Sequence changes in a minibinder against a DUF4265 domain-containing protein

The target was a DUF4265 domain-containing protein from Paenibacillus baekrokdamisoli.

Target sequence: MQLCFDGMGREIEILDVTQIDVDTVRMEENPIFTDRVSFGDIIKVREDKDTYHYIETLKKSKLARYTWLLTKEASESQALMELKNQVMRMNGNFQQVFGGLVIINVPVDSEFNVEEAINNIVER

Starting binder sequence: SSEKARLLLALVKVILKLLSEGEEEIAERIIELAEKVAEEDTEEAISDLIDYLEEEFGHAIDEDLVRYPFIKRQ

Folding the sequences together gives this model.
Amino acid sequence: MQLCFDGMGREIEILDVTQIDVDTVRMEENPIFTDRVSFGDIIKVREDKDTYHYIETLKKSKLARYTWLLTKEASESQALMELKNQVMRMNGNFQQVFGGLVIINVPVDSEFNVEEAINNIVER
Amino acid sequence: SSEKARLLLALVKVILKLLSEGEEEIAERIIELAEKVAEEDTEEAISDLIDYLEEEFGHAIDEDLVRYPFIKRQ
């Protein structure tokens, strides 16, 4: 789905969604260029031609969003792959794009300290 | 292309916001390379910036710029 979050049609990302209703979608990935919405959020949109404009968030996911820019070594490490597997096992989300740009979503009530896990990877 | 350059420059803005305080030399080099892309918009300028970012932050930047279904920023 082509989604616009700036209200002006200037910045558009093509993002995976699940259609909930005619004007309502669930986000299936995080936008890269905004933190206005996140993975798992249910949002209202309005179609204008081939672009869907963000109107409002109807329900925020119970996930916390974290973003890091990792070095090449950390971004290609086995430790990062193990972290991905752990995040997915707790019903989180893991996106890695443009090399070391990593976005992680974990349940807000999780005992898992994702920030500490990342710090241990980058300090190696 | 002009589209690839605009997406790359948008990515640079995200990268610069995420850099730590101890990474000023990396930031300066990225800004220098990005200014050449904005000024020249040549395949060489684009490749130089991509090569630098891939050396610092990992491969797949060029691949993701081609594959990422993204409409231009203005």

All structures and binding outcomes described here were predicted by computation, and none was measured in an assay.

Trial 1 introduced A10L and Q74A into the starting binder, the initial template, and predicted affinity fell. In the binder's first helix, Leu10 kept alanine's contact with target Phe33 and also reached target Glu11, while loop position 74 only grazed the target before and after. Binder Phe57 lost a backbone hydrogen bond to target Ser75, which may have outweighed the added packing.

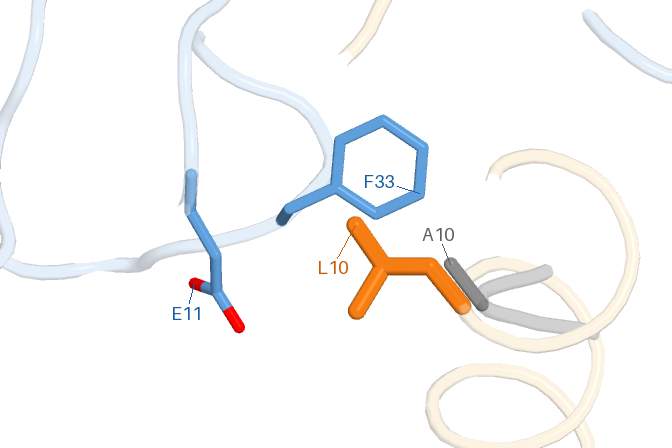
A10L beside target Glu11 and Phe33, with the old side chain gray, the new one orange and target residues blue. Each close-up shows one of several predicted models, with close polar atoms joined by dashes; the description keeps to bonds found in a majority of the models.

Trial 2 paired I15F with K17R and was expected to help. Both sat in the first helix. Binder Ile15 had packed only against target Leu69, whereas Phe15 also reached target Phe98 and Leu101. Position 17 made no lasting contact as either residue, so the likelier explanation was that the larger ring covered more of this hydrophobic patch. The variant became the template.

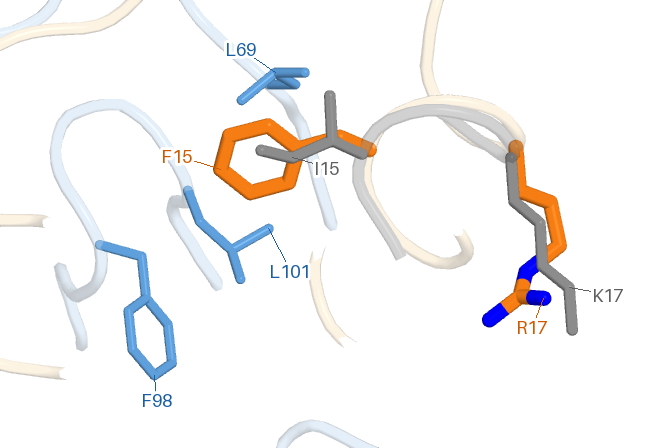
I15F and K17R, shown with target Leu69, Phe98 and Leu101.

In trial 3, E54L and I71T lowered predicted affinity sharply. Position 54, in the binder's third helix, merely brushed target Lys72 in both forms. Binder Ile71, in the terminal loop, had rested against target Gln2 and Ile12, but the smaller, more polar threonine hardly reached Ile12. Losing this packing was a plausible cause, and the template was retained.

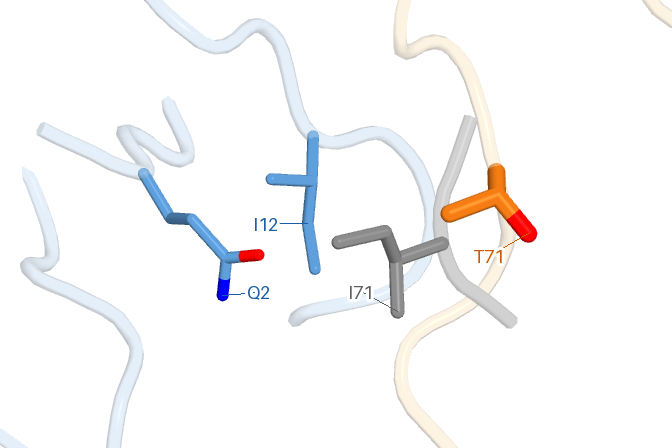
I71T near target Gln2 and Ile12.

Trial 4 combined E56Q, H59G, P69R and F70Y, and predicted affinity rose. Binder Gln56 preserved a backbone hydrogen bond with target Lys72, while Gly59 gave up histidine's hydrogen bond and packing with target Glu76. In the binder's strand, Arg69 only skimmed target Ile12 and Ile14, where proline had packed on Ile14, and the ring at position 70 moved from target Phe33 to Glu11. Binder Asp64 gained contact with target Val97. Removing proline frees a backbone amide and may have favored strand pairing, but the contacts did not clearly explain the gain. All four swaps entered the template.

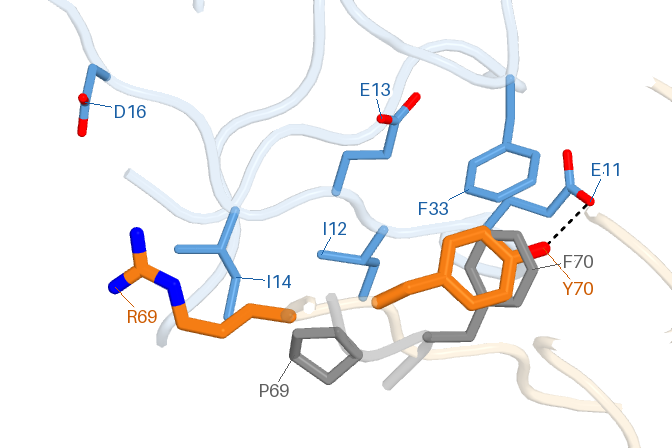
F70Y and P69R alongside target Glu11, Ile12, Glu13, Ile14 and Phe33.

The swaps of trial 5, F57L and K72R, were predicted to be harmless but offered no gain, and were not kept. At the end of the binder's third helix, Leu57 reproduced phenylalanine's packing on target Leu69 and its backbone hydrogen bonds to target Ser75 and Gly100. An aromatic ring therefore seemed dispensable here. Binder position 72 stayed clear of the target.

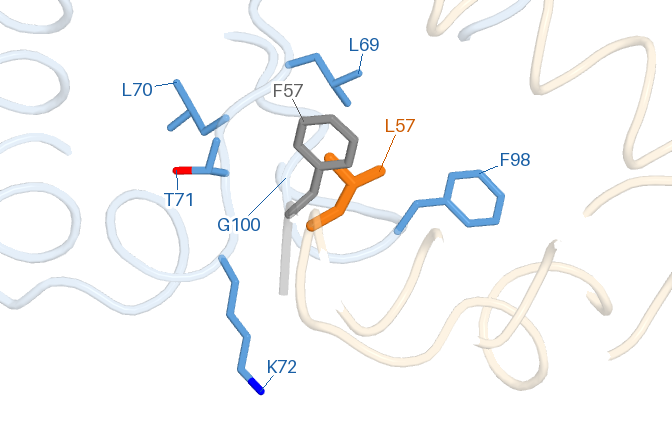
F57L among target Leu69, Lys72, Phe98 and Gly100.

Trial 6 tested F15R with F57K, a pair predicted to be very harmful. Both binder phenylalanines had packed on target Leu69, and without them no reliable bound arrangement emerged. Burying charged groups against a nonpolar patch is costly and probably accounted for this, although the two swaps could not be separated.

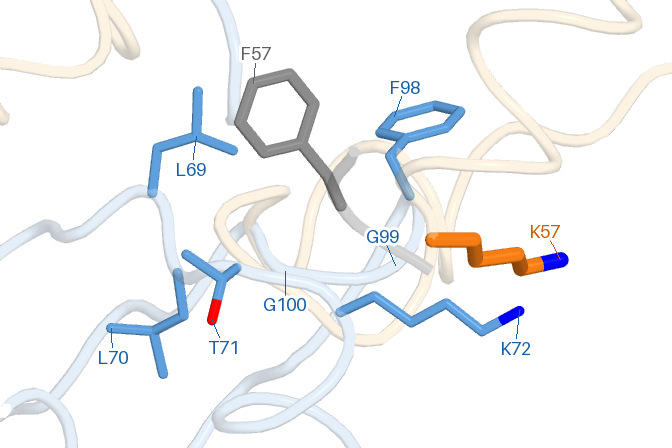
F57K near target Leu69, Phe98 and Gly100, with the variant superimposed on the template's pose.

With F57R and R69I, trial 7 also produced a steep fall in predicted affinity, and the binder could not be placed with confidence. Binder Arg69 had touched target Ile12 and Ile14 only lightly, so suspicion fell mainly on the charge at position 57, where a hydrophobic side chain had met target Leu69.

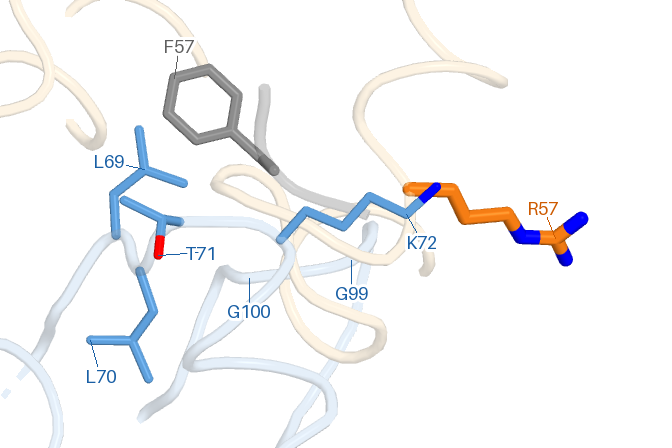
R57 from the F57R swap near target Leu69, Lys72 and Gly100, with the variant superimposed on the template's pose.

Trial 8 brought together L11W, L18S, L19I and R73T and was expected to hurt badly. In the binder's first helix, Trp11 extended leucine's contact with target Phe98 to Ile32, Phe33, Val97 and Leu101. However, binder Ser18 no longer reached target Thr67, Ile19 loosened its hold on target Leu69, and Thr73 lost a faint contact with target Arg10. Binder Phe15, Asp64 and Tyr68 also lost packing, though Val14 gained some. The bulky indole may have displaced its neighbors while the swaps at 18 and 19 thinned the hydrophobic face.

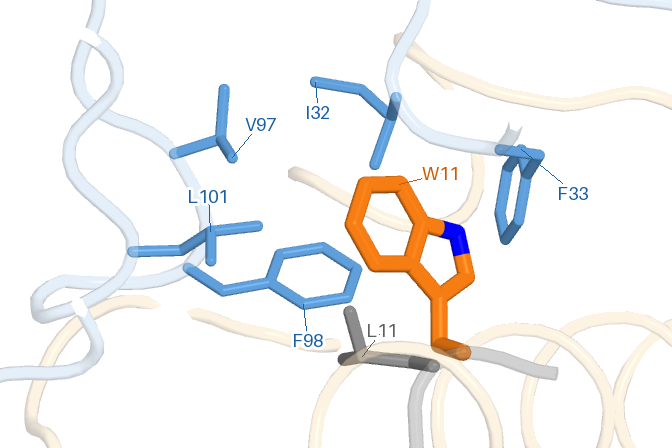
L11W amid target Ile32, Phe33, Val97, Phe98 and Leu101.

In trial 9, L19F and F57L left predicted affinity essentially unchanged. Binder Phe19, just past the first helix, packed on target Leu69 as leucine had, and Leu57 again retained the existing contacts. Binder Ile71 slipped off target Ile12 without an evident net cost. The template stayed as it was.

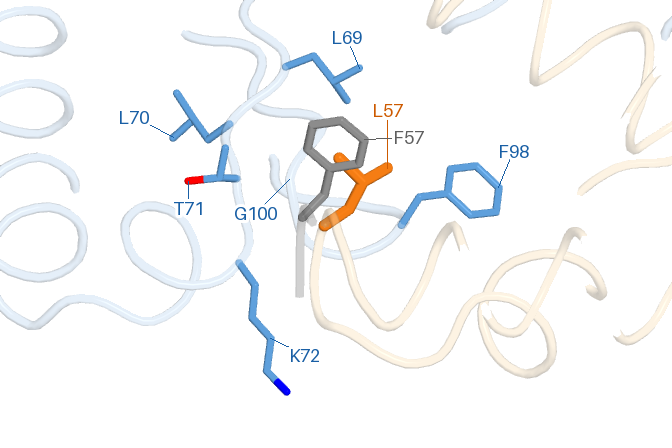
F57L with target Leu69, Thr71, Lys72 and Gly100.

Trial 10, comprising F57Y and D64E, was predicted to be strongly harmful. Binder Tyr57 packed on target Leu69 and Leu70 but lacked the backbone hydrogen bonds to Ser75 and Gly100. In the binder's fourth helix, Glu64 still touched target Val97 and Phe98 but lost aspartate's hydrogen bond to the Phe98 backbone, perhaps because it was too long. Binder Phe15 and Ile71 also lost contact with target Leu101 and Ile12, respectively.

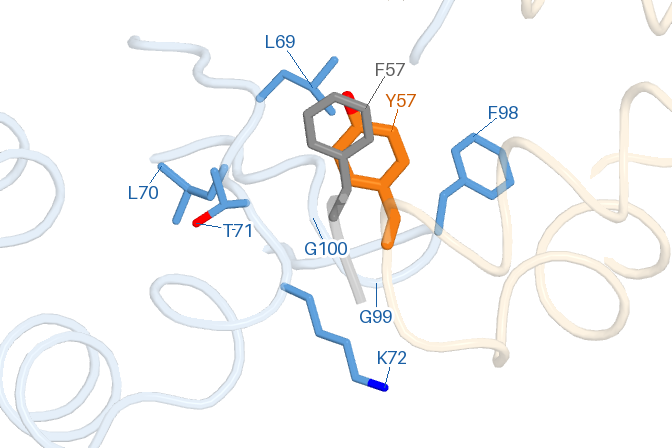
F57Y near target Leu69, Leu70, Phe98 and Gly100.

Trial 11 made the swaps L11F, F15I, F57Y and A60Q, and predicted affinity dropped. This time binder Tyr57 kept its backbone hydrogen bonds, so tyrosine did not necessarily break them. Binder Phe11 added target Leu101, but Ile15 retreated to Leu69 alone, and position 60 remained out of contact. Binder Leu19 and Asp64 lost packing on target Leu69 and Val97, respectively. The result was consistent with a preference for phenylalanine at 15, without isolating it.

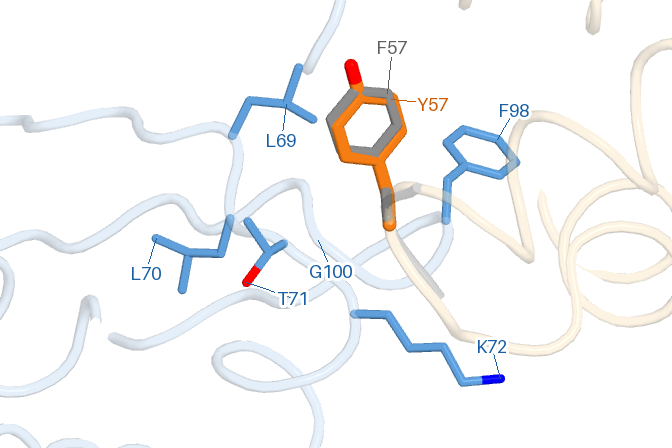
F57Y beside target Leu69, Lys72, Phe98 and Gly100.

K13R and R73H, the swaps of trial 12, were predicted to be helpful. Lys13, in the binder's first helix, had made no stable contact, whereas Arg13 formed a salt bridge with target Glu11. Near the binder's end, His73 grazed target Met8 as well as Arg10. The salt bridge was the more obvious gain, although removing a positive charge near target Arg10 may also have contributed. Both swaps were carried into the template.

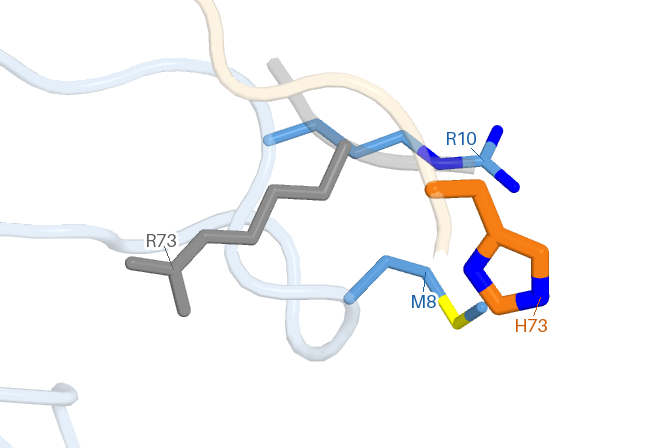
R73H near target Met8 and Arg10, with the earlier binder superimposed on the new pose.

Trial 13 combined L7F, L11T, F15E and R67Y; predicted affinity fell steeply, and no dependable complex was obtained. Binder Leu7 had lacked steady contacts, but Leu11 and Phe15 had both packed on target Phe98, and their polar replacements presumably suited it poorly. Binder Arg67, in the fourth helix, had hydrogen-bonded to the backbone of target Ile14 and formed a salt bridge with target Glu29, which tyrosine could not supply.

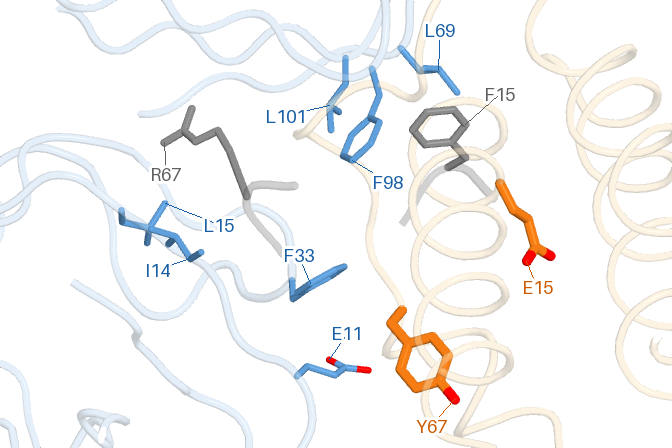
R67Y and F15E with target Ile14, Leu69, Phe98 and Leu101, the variant superimposed on the template's pose.

Trial 14 introduced V14R, I61L, R67S and H73K and was expected to hurt. Binder Arg14 exchanged valine's packing on target Phe33 for a hydrogen bond to the Ile32 backbone and a salt bridge with Asp35, but lay close to the like-charged target Arg65. Binder Leu61 still packed on target Phe98, and Lys73 barely met target Arg10. Binder Ser67 lost all of arginine's contacts, and Arg69 lost its backbone pairing with target Ile12. These losses and the repulsion apparently outweighed new contacts, including those of binder Leu7 and Leu11 with target Phe33.

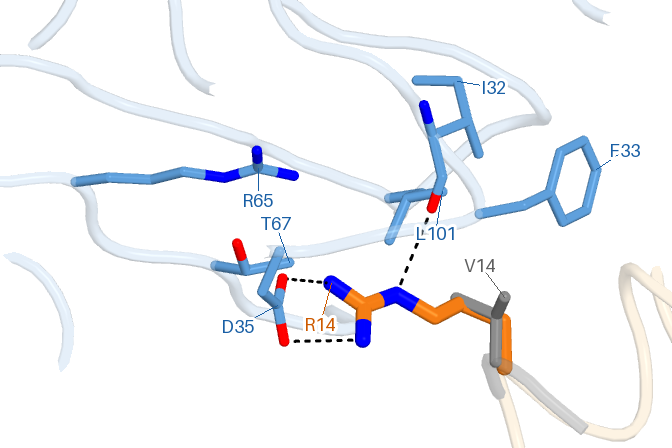
V14R among target Ile32, Phe33, Asp35 and Arg65.

In trial 15, E54F, E55M, F57G and L65K caused a large decline in predicted affinity, and the binder shifted on the target. Gly57 lost the target altogether, while binder Phe54 took up contacts with target Leu69, Phe98, Gly100 and Lys72, and Met55 met target Thr71. Binder Lys65 left target Phe98, where leucine had packed, for Ile14 and Glu29. Meanwhile binder Phe15 came off Phe98, and Leu18 and Leu19 came off Leu69. The new contacts seemed a poor substitute for the original hydrophobic fit.

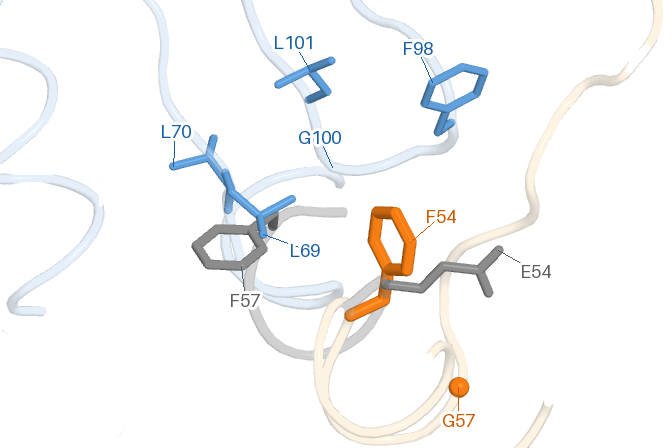
F57G and E54F near target Leu69, Phe98 and Gly100, with the earlier binder superimposed on the new pose.

Trial 16, with L7V and D48E, was predicted to be neutral. Neither helical binder position engaged the target steadily before or after. Binder Arg69 gained a hydrogen bond to target Gln2 with no apparent benefit, and the swaps were not adopted.

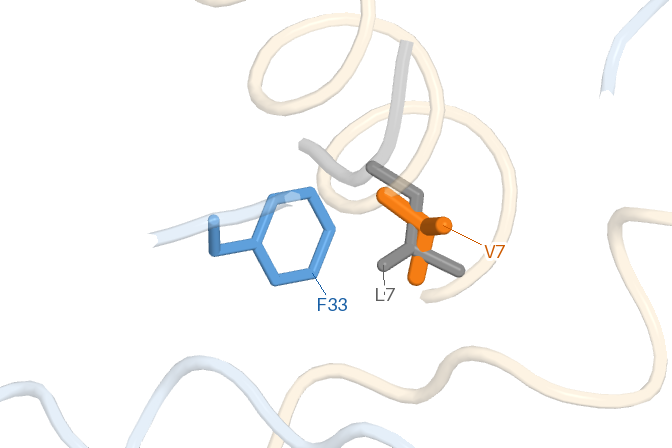
L7V near target Phe33.

The best design was the template from trial 12, which carried K13R, I15F, K17R, E56Q, H59G, P69R, F70Y and R73H. It had a confidently modelled interface and was predicted to bind far better than the starting binder.

Final binder sequence: SSEKARLLLALVRVFLRLLSEGEEEIAERIIELAEKVAEEDTEEAISDLIDYLEEQFGGAIDEDLVRYRYIKHQ

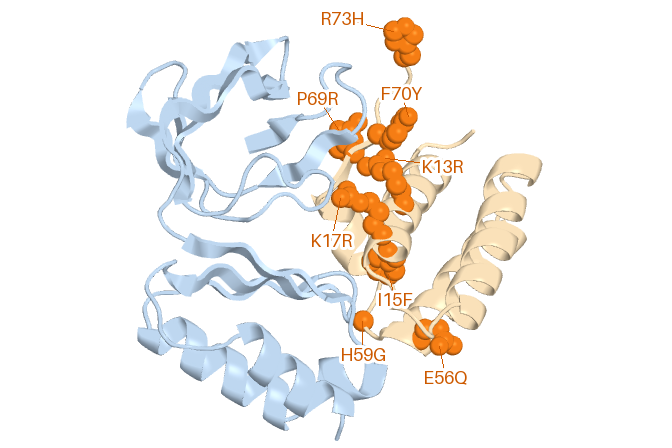
The whole final complex, with the target pale blue, the binder pale orange and side chains that differ from the start as orange spheres.

Overall, the predictions favored hydrophobic coverage of target Leu69, Phe98 and Leu101, with phenylalanine at binder position 15, phenylalanine or leucine at 57 and 19, and aliphatic residues at 11, 18, 61 and 65. Binder Ala10, Val14 and Tyr68 covered target Phe33. The favored polar contacts joined binder Arg13 to target Glu11, Arg67 to Glu29 and Ile14, and Asp64 to the Phe98 backbone, while binder residues 69 to 71 ran along the target's strand with Ile71 against Ile12. Although swaps were always tested in groups, the predictions argued against charge at binder positions 14, 15, 57 and 65, small polar residues at 11, 18, 67 and 71, glycine at 57, and added bulk that came at the expense of neighboring contacts.